The target is arsenate reductase from Gammaproteobacteria, an enzyme that reduces arsenate to arsenite. The site is a mostly helical surface, where leucine and alanine side chains lie among polar and charged ones.

Target sequence: MTLYGIANCDTIKKTRQWLNDQQVPYAFHDYKKQGIDAKLATQMLQALPLDELINKRGTTWRKLPAQVQTEFSADTALALMLAQPSVIRRPVLSDGQHWIVGHDEARLSAFIARKS

The binder is a nanobody (VHH), starting from this sequence: QVQLVESGGGLVQAGGSLRLSCAASGNIGRIVIMGWYRQTPGSQRELVATIPLGLRYLAGNTNYVDSVKGRFTISGDNAKNTVYLQMSSLKPEDTAVYYCNLWKSAGRGVRYDEYWGQGTQVTVSS

Here is the predicted structure of the unmutated complex.
């Protein structure tokens, strides 16, 4: 079980506490320290809906040049995620086979209850 | 089909410099991510640097692993589908096989194809 995000993010702190309370062991992947490479970003893009994965309501998106916002598509998503990992909606959680994005406790409970 | 040809590796003394090149040929497309990875014996391949090609408005959005920042520079020639890695202030710890990597859109949404070069050895003597 791997949790992906940024350590100094309130949502990530909330999810880490929730996983600890559920006694779920996990590794934390910090984008700011460990980066994100094309393999990891592509796994996310292939597993999760693009409109859930990319946070168009956040500060990182709003600070992008207007041309980047206008030309954003499935074809440019990989490059954007590598250039600006903060655009990735937090948290992302994976057991190596299945993926989930966003802190929704009902969805997270169903996710950790699955036998893989 | 895409082929990647690396060059520029070799033996260099600590503090020295090398420049790696990787030329991509075949059906590249207009939007790709190219990069360099390295691997030492007994370890997994690790990211060194990436650069998007074909996206002029993302030019300069290069990424580096912390251990090479300020010493290595990745650059690209979009017209030649070629990337370079200028390595300066080399340390014995930089000794590894360096691999060129390319990711391109498969033409259907978020599907991407990955390609690797055969690798080039960089050896930094103390």
């Amino acid at each position: 079980m791997t949790l992906y995000g940024i350590a100094n993010c309130d949502t990530i702190k909330k999810t880490r506490q929730w996983l600890n309370d559920q006694q779920v062991p996990y590794a934390f992947h910090d984008y700011k320290k460990q980066g994100i490479d094309a393999k990891l970003a592509t796994q996310m893009l292939q597993a999760l809906p693009l409109d859930e994965l990319i946070n168009k309501r956040g500060t990182t998106w709003r600070k992008l040049p207007a041309q980047v916002q206008t030309e954003f598509s499935a074809d440019t998503a990989l490059a954007l995620m590598l250039a600006q990992p903060s655009v990735i909606r937090r948290p992302v959680l994976s057991d190596g086979q299945h993926w989930i994005v966003g802190h929704d406790e009902a969805r997270l409970s169903a996710f950790i209850a699955r036998k893989s | 089909q895409v082929q990647l040809v690396e060059s520029g590796g070799g033996l260099v003394q600590a503090g020295g410099s090398l420049r790696l090149s990787c030329a991509a040929s075949g059906n590249i497309g207009r939007i790709v991510i190219m990069g360099w990875y390295r691997q030492t014996p007994g370890s997994q391949r690790e990211l060194v640097a990436t650069i998007p090609l074909g996206l002029r408005y993302l030019a300069g959005n290069t990424n580096y692993v912390d251990s090479v920042k300020g010493r290595f520079t990745i650059s690209g020639d979009n017209a030649k589908n070629t990337v370079y890695l200028q390595m300066s202030s080399l340390k014995p710890e930089d000794t590894a096989v360096y691999y060129c990597n390319l990711w391109k859109s498969a033409g259907r949404g978020v599907r991407y194809d990955e390609y690797w070069g055969q690798g080039t050895q960089v050896t930094v003597s103390s």

Numbering runs sequentially along each chain rather than by an antibody scheme. Every structure and binding outcome described here comes from computational prediction, not from measurement.

At the start, binder Ile33 in CDR1 lies against target Ala79 and Leu82. Binder Tyr57 and Leu58 in CDR2 cover target Gln67, Val68, Glu71 and Ala79, while CDR3 reaches target Ala38, Thr42, Leu45 and Leu78. Each candidate is compared with the parent sequence, meaning the best design so far, and all mutations are in the binder.

## Candidate 1: p.Leu58Pro

With p.Leu58Pro in CDR2, computed binding stays about level. Leucine rests against target Ala79, whereas proline meets target Leu64 and Pro65, and binder Tyr57 loses target Gln67. Proline restricts the backbone, so the loop may be trading one set of contacts for a comparable one. The mutation is not kept.

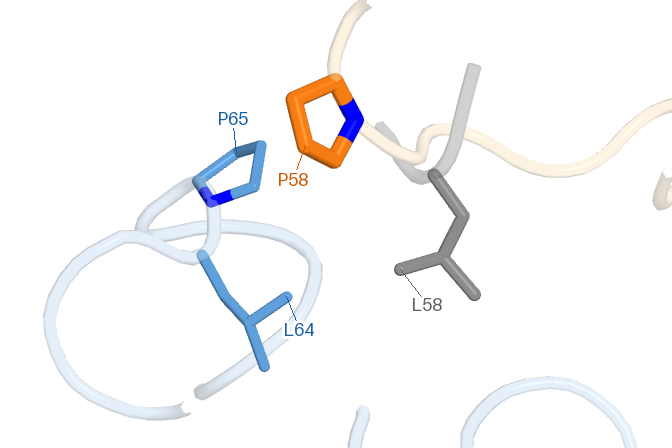
Close-up of p.Leu58Pro with the old binder laid onto the new pose, showing the old side chain in gray, the new one in orange, and target Leu64 and Pro65 in blue. Throughout, dashed lines are the polar contacts of just the one model drawn; only those that persist from model to model count as bonds in the text.

## Candidate 2: p.Ile33Leu

The CDR1 mutation p.Ile33Leu is predicted to leave binding much as it is. Leucine keeps target Leu82 but gives up Ala79. Binder Val32 and Leu55 pick up target Leu78 and Thr76, respectively, while binder Tyr57 loses target Val68. Moving a methyl branch seems only to redistribute the packing, and the parent sequence stands.

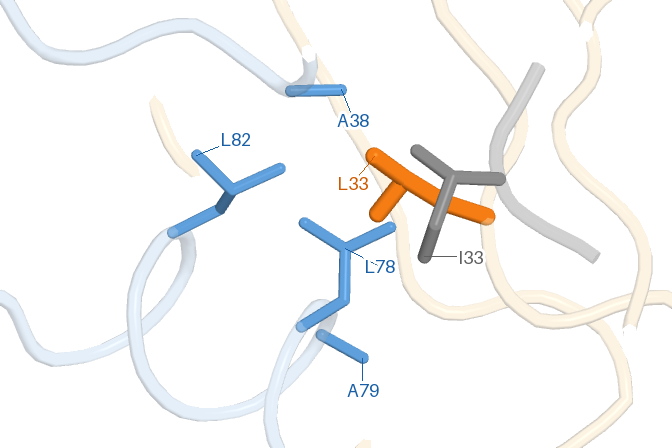
The p.Ile33Leu site with target Ala38, Leu78, Ala79 and Leu82.

## Candidate 3: p.Ile33Leu + p.Arg111Met + p.Tyr112Val

The combination p.Ile33Leu + p.Arg111Met + p.Tyr112Val underperforms in silico and is dropped. In the parent's CDR3, Tyr112 lies on target Thr42 and Leu78, while Arg111 has no consistent partner. The mutant cannot be placed reliably on the target, so its contacts are unknown. Since p.Ile33Leu is neutral alone, suspicion falls on the CDR3 changes or their combination with it.

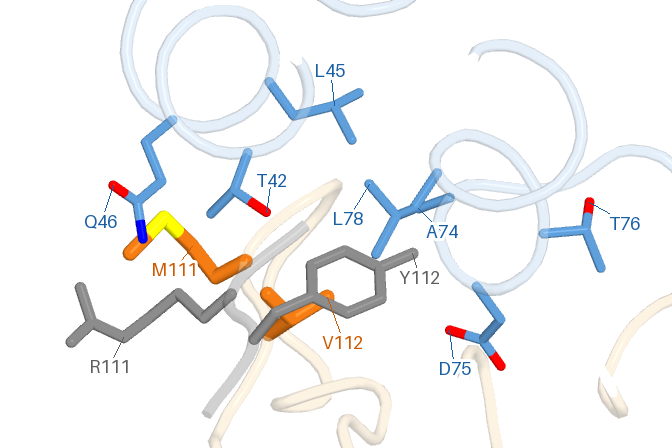
The mutations p.Tyr112Val and p.Arg111Met, drawn with target residues including Thr42, Leu45 and Leu78.

## Candidate 4: p.Tyr112Trp

Computed binding hardly moves with p.Tyr112Trp. The larger ring retains target Thr42 and Leu78 and extends to Leu45, and binder Leu55 settles against target Ala79. There appears to be room for extra bulk but little reward for it, so tyrosine stays.

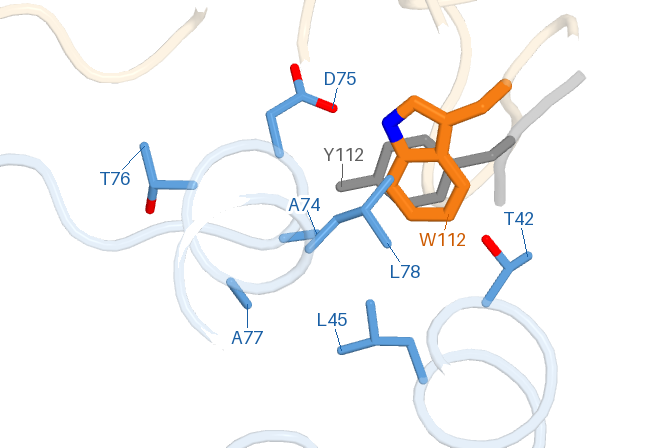
A view of p.Tyr112Trp near target Thr42, Leu45 and Ala74 through Leu78.

## Candidate 5: p.Leu55Tyr

In CDR2, p.Leu55Tyr is predicted to strengthen binding. Leucine only grazes target Ala79, whereas tyrosine sits against target Thr76, although binder Tyr57 loses target Val68. A longer, aromatic side chain with a polar tip plausibly suits this partly polar patch. The candidate becomes the parent sequence.

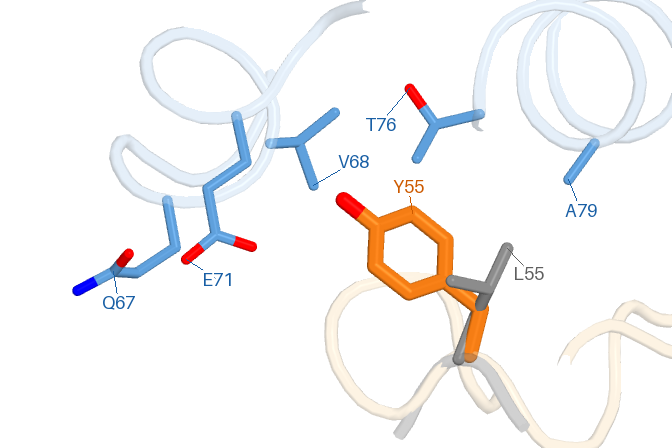
The p.Leu55Tyr site with target Gln67, Val68, Glu71, Thr76 and Ala79.

## Candidate 6: p.Val110Asp

The CDR3 mutation p.Val110Asp performs on a par with the parent sequence in silico. Valine contacts target Leu45 and Gln46, while aspartate merely brushes Gln46, as might be expected of a charge beside a leucine. Binder Tyr112 gains packing against target Thr42, which may compensate. Valine is retained.

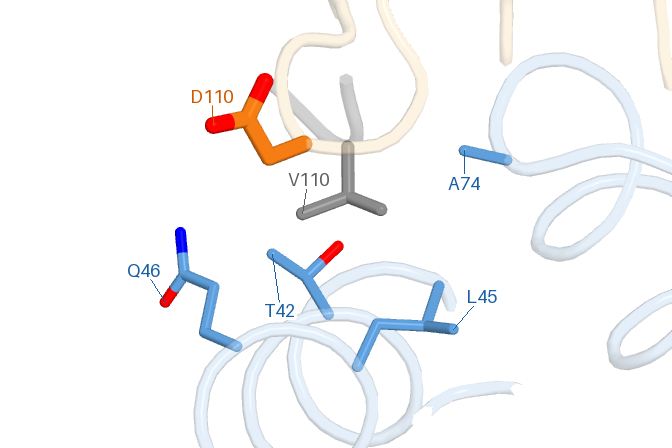
Target Thr42, Leu45, Gln46 and Ala74 around p.Val110Asp.

## Candidate 7: p.Arg108Lys

Making p.Arg108Lys in CDR3 has no clear effect on computed binding. Both side chains are positive and both only skim target Asp75, so the interface probably sees little difference. The parent sequence is unchanged.

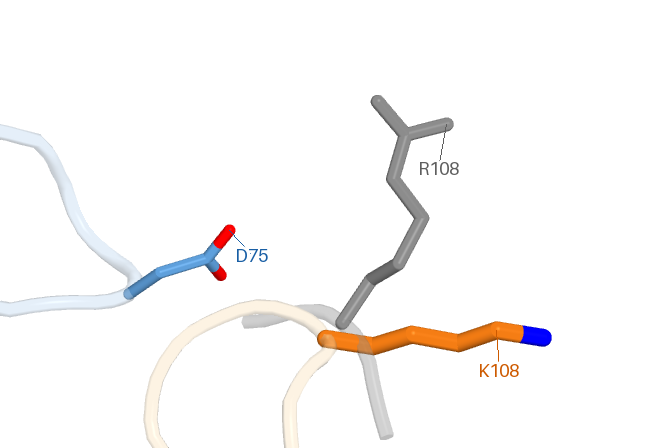
The mutation p.Arg108Lys beside target Asp75.

## Candidate 8: p.Pro52Val

Computed binding goes up with p.Pro52Val in CDR2. Local contacts do not explain this: proline rests on target Ala83, while valine makes only glancing contact with Ala79 and Ala83.

Elsewhere, binder Ile31 gains target Thr76, and target Asp37 acquires a hydrogen bond from binder Tyr37 and packing from binder Leu47, both framework residues. The hydrogen bond between binder Asn61 and target Gln84 disappears. Removing proline's constraint may let the whole nanobody seat differently. Val52 is carried forward alongside Tyr55.

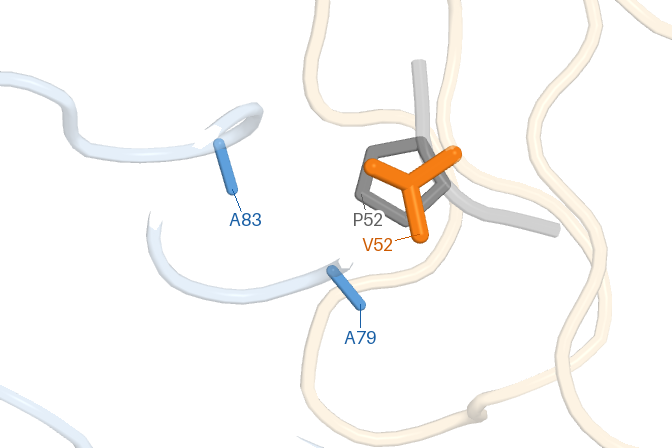
Close-up of p.Pro52Val with target Ala79 and Ala83.

## Candidate 9: p.Arg30His + p.Leu58Val + p.Val110Trp

Together, p.Arg30His + p.Leu58Val + p.Val110Trp are predicted to weaken binding. In CDR1, His30 loses arginine's faint contact with target Thr76. Binder Leu58 by now spans target Val68, Ala79, Leu80 and Ala83, of which the shorter valine keeps only Val68. Binder Trp110 retains target Leu45 and Gln46 and adds Ala74. Binder Val52 also gains target Ala79, and binder Ile31 loses target Thr76.

The reduced packing at position 58 is a tempting explanation, but none of these mutations is tested alone. All are discarded.

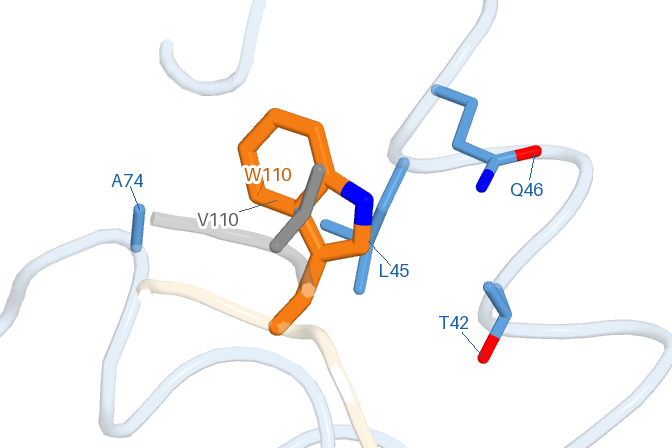
The p.Val110Trp site with target Thr42, Leu45, Gln46 and Ala74.

## Candidate 10: p.Leu58Lys

In silico, p.Leu58Lys roughly matches the parent sequence. Lysine gives up all of leucine's hydrophobic contacts, and binder Tyr55 loses a hydrogen bond it has in the parent to target Glu71. Binder Ile31 and Leu47 also leave target Thr76 and Gly35, respectively.

However, binder Val52 now meets target Ala79 and Leu82, and binder Tyr55 reaches target Leu80. These neighbors may cover for the missing leucine, which cautions against blaming position 58 for the previous result. Leu58 stays.

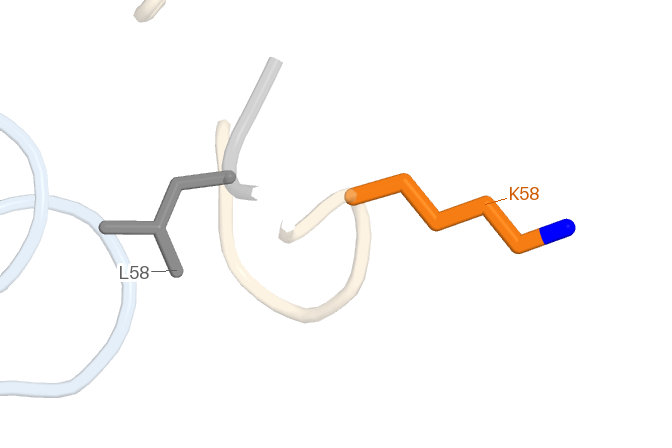
The mutation p.Leu58Lys, with the old binder laid onto the new pose and no target residue near enough to draw.

## Candidate 11: p.Tyr55Arg

With p.Tyr55Arg, computed binding goes down sharply. Tyrosine lies on target Thr76 and hydrogen-bonds to Glu71. Arginine keeps Thr76 but turns to target Asp75, packing against it and bonding to its backbone. Binder Ile31 loses target Thr76, and target Asp37 loses both the hydrogen bond from binder Tyr37 and the packing from binder Leu47. A flexible cation seems a poor substitute for the phenol ring, even near acidic residues, and is rejected.

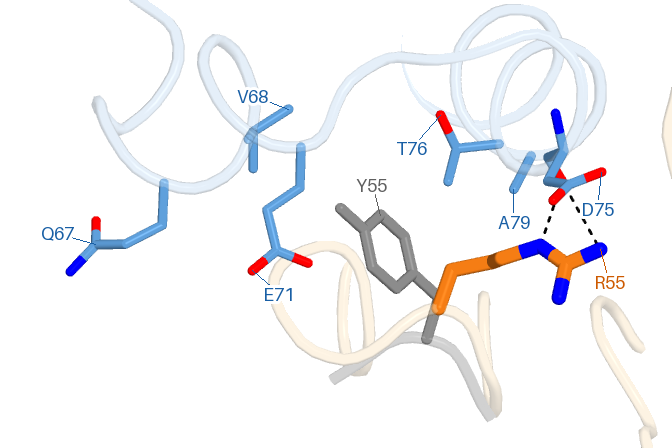
A view of p.Tyr55Arg with target residues including Glu71, Asp75 and Thr76.

## Candidate 12: p.Tyr112Arg

The mutation p.Tyr112Arg is predicted neither to strengthen nor to weaken binding appreciably. Tyrosine's packing against target Leu78 gives way to a light touch on Thr42. New hydrogen bonds, from binder Asn63 to the backbone of target Ile36 and between the backbones of binder Asp66 and target Lys33, may offset the loss. The parent sequence remains.

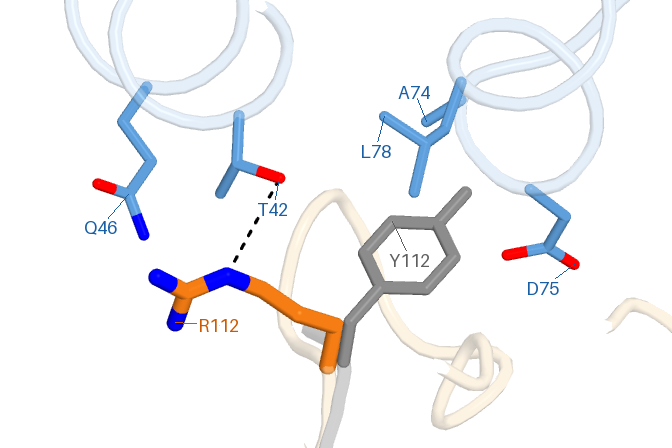
Target Thr42, Gln46, Ala74, Asp75 and Leu78 around p.Tyr112Arg.

## Candidate 13: p.Tyr57Phe

Computed binding holds steady with p.Tyr57Phe. Either ring lies against target Gln67, Val68 and Glu71, suggesting that the hydroxyl is dispensable here. A hydrogen bond from the backbone of binder Gly109 to target Asp75 is lost at no evident cost. The mutation is not adopted.

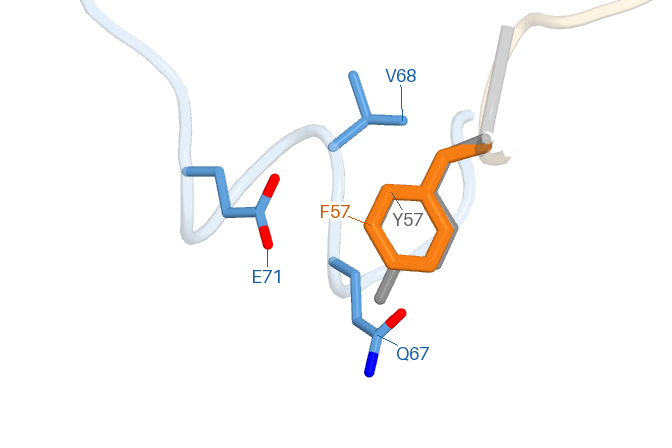
Close-up of p.Tyr57Phe with target Gln67, Val68 and Glu71.

## Candidate 14: p.Tyr55Ser

The p.Tyr55Ser candidate underperforms in silico by a wide margin. Serine only grazes target Ala79, losing both the packing against Thr76 and the hydrogen bond to Glu71. Binder Val32 gains target Ala79, while binder Ile31 loses target Thr76. A hydroxyl apparently achieves little here without a ring to fill the space and carry it outward, so Tyr55 stays.

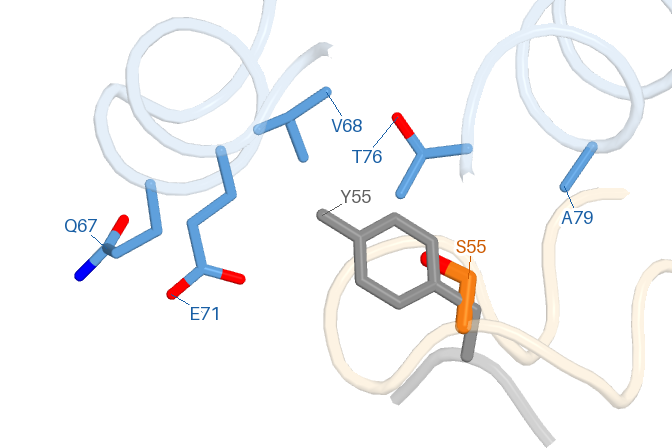
The p.Tyr55Ser site with target Gln67, Val68, Glu71, Thr76 and Ala79.

## Candidate 15: p.Gly29Ser + p.Leu53Ile + p.Tyr112Phe

The combination p.Gly29Ser + p.Leu53Ile + p.Tyr112Phe far outperforms the parent sequence in silico. Binder positions 29 in CDR1 and 53 in CDR2 have no lasting target contact before or after. Binder Phe112 keeps target Leu78 and adds Thr42. Binder Val32 and Val52 gain target Ala79, binder Ile33 gains target Ala38, and binder Ile31 loses target Thr76.

The less polar ring may fit better, and the other mutations may adjust loop shape, but their contributions cannot be separated. All three are kept.

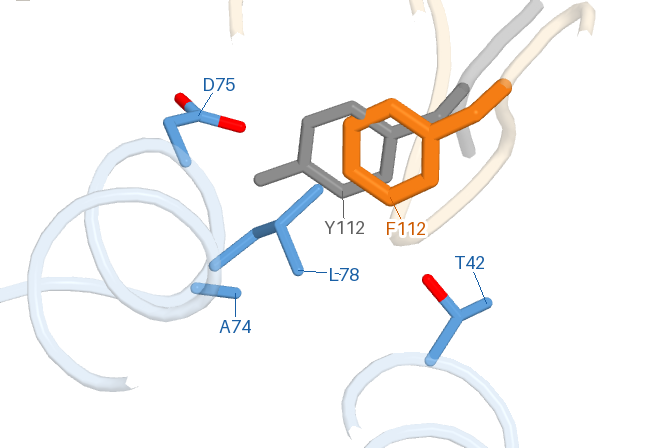
The mutation p.Tyr112Phe with target Thr42, Ala74, Asp75 and Leu78.

## What the predictions favor

The best design overall carries p.Gly29Ser + p.Pro52Val + p.Leu53Ile + p.Leu55Tyr + p.Tyr112Phe. It far outperforms the starting nanobody in silico, and its interface is modelled with confidence.

Its sequence is: QVQLVESGGGLVQAGGSLRLSCAASGNISRIVIMGWYRQTPGSQRELVATIVIGYRYLAGNTNYVDSVKGRFTISGDNAKNTVYLQMSSLKPEDTAVYYCNLWKSAGRGVRFDEYWGQGTQVTVSS

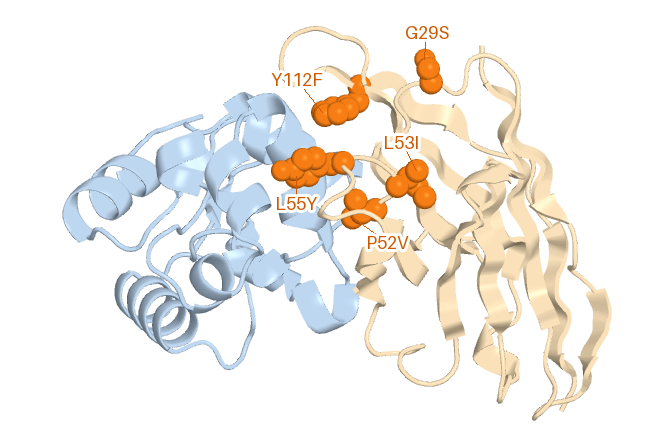
The whole final complex, with the target in pale blue, the binder in pale orange and side chains that differ from the start as orange spheres.

The predictions favor hydrophobic coverage of the target helix from Leu78 to Ala83, supplied by binder Val32, Ile33, Val52, Leu58 and Phe112. On a neighboring helix, binder Trp103 covers target Ala38, Lys39 and Thr42, and binder Val110 covers target Leu45 and Gln46. The framework takes part too, with binder Tyr37 and Leu47 at target Asp37 and binder Asn63 bonded to the backbone of target Leu82.

The clearest preference is for tyrosine at binder position 55, whose ring lies on target Thr76 and whose hydroxyl can reach Glu71. Valine is favored over proline at 52. Phenylalanine at 112 is supported in company with Ser29 and Ile53, so those are best transferred together. Either tyrosine or phenylalanine serves at 57, and positions 33, 58, 108, 110 and 112 tolerate the single mutations tried without benefiting from them.

Above all, the predictions argue against arginine or serine at binder position 55. They also disfavor both combinations that include shortening Leu58 or Tyr112 to valine, although neither valine is shown to be the cause.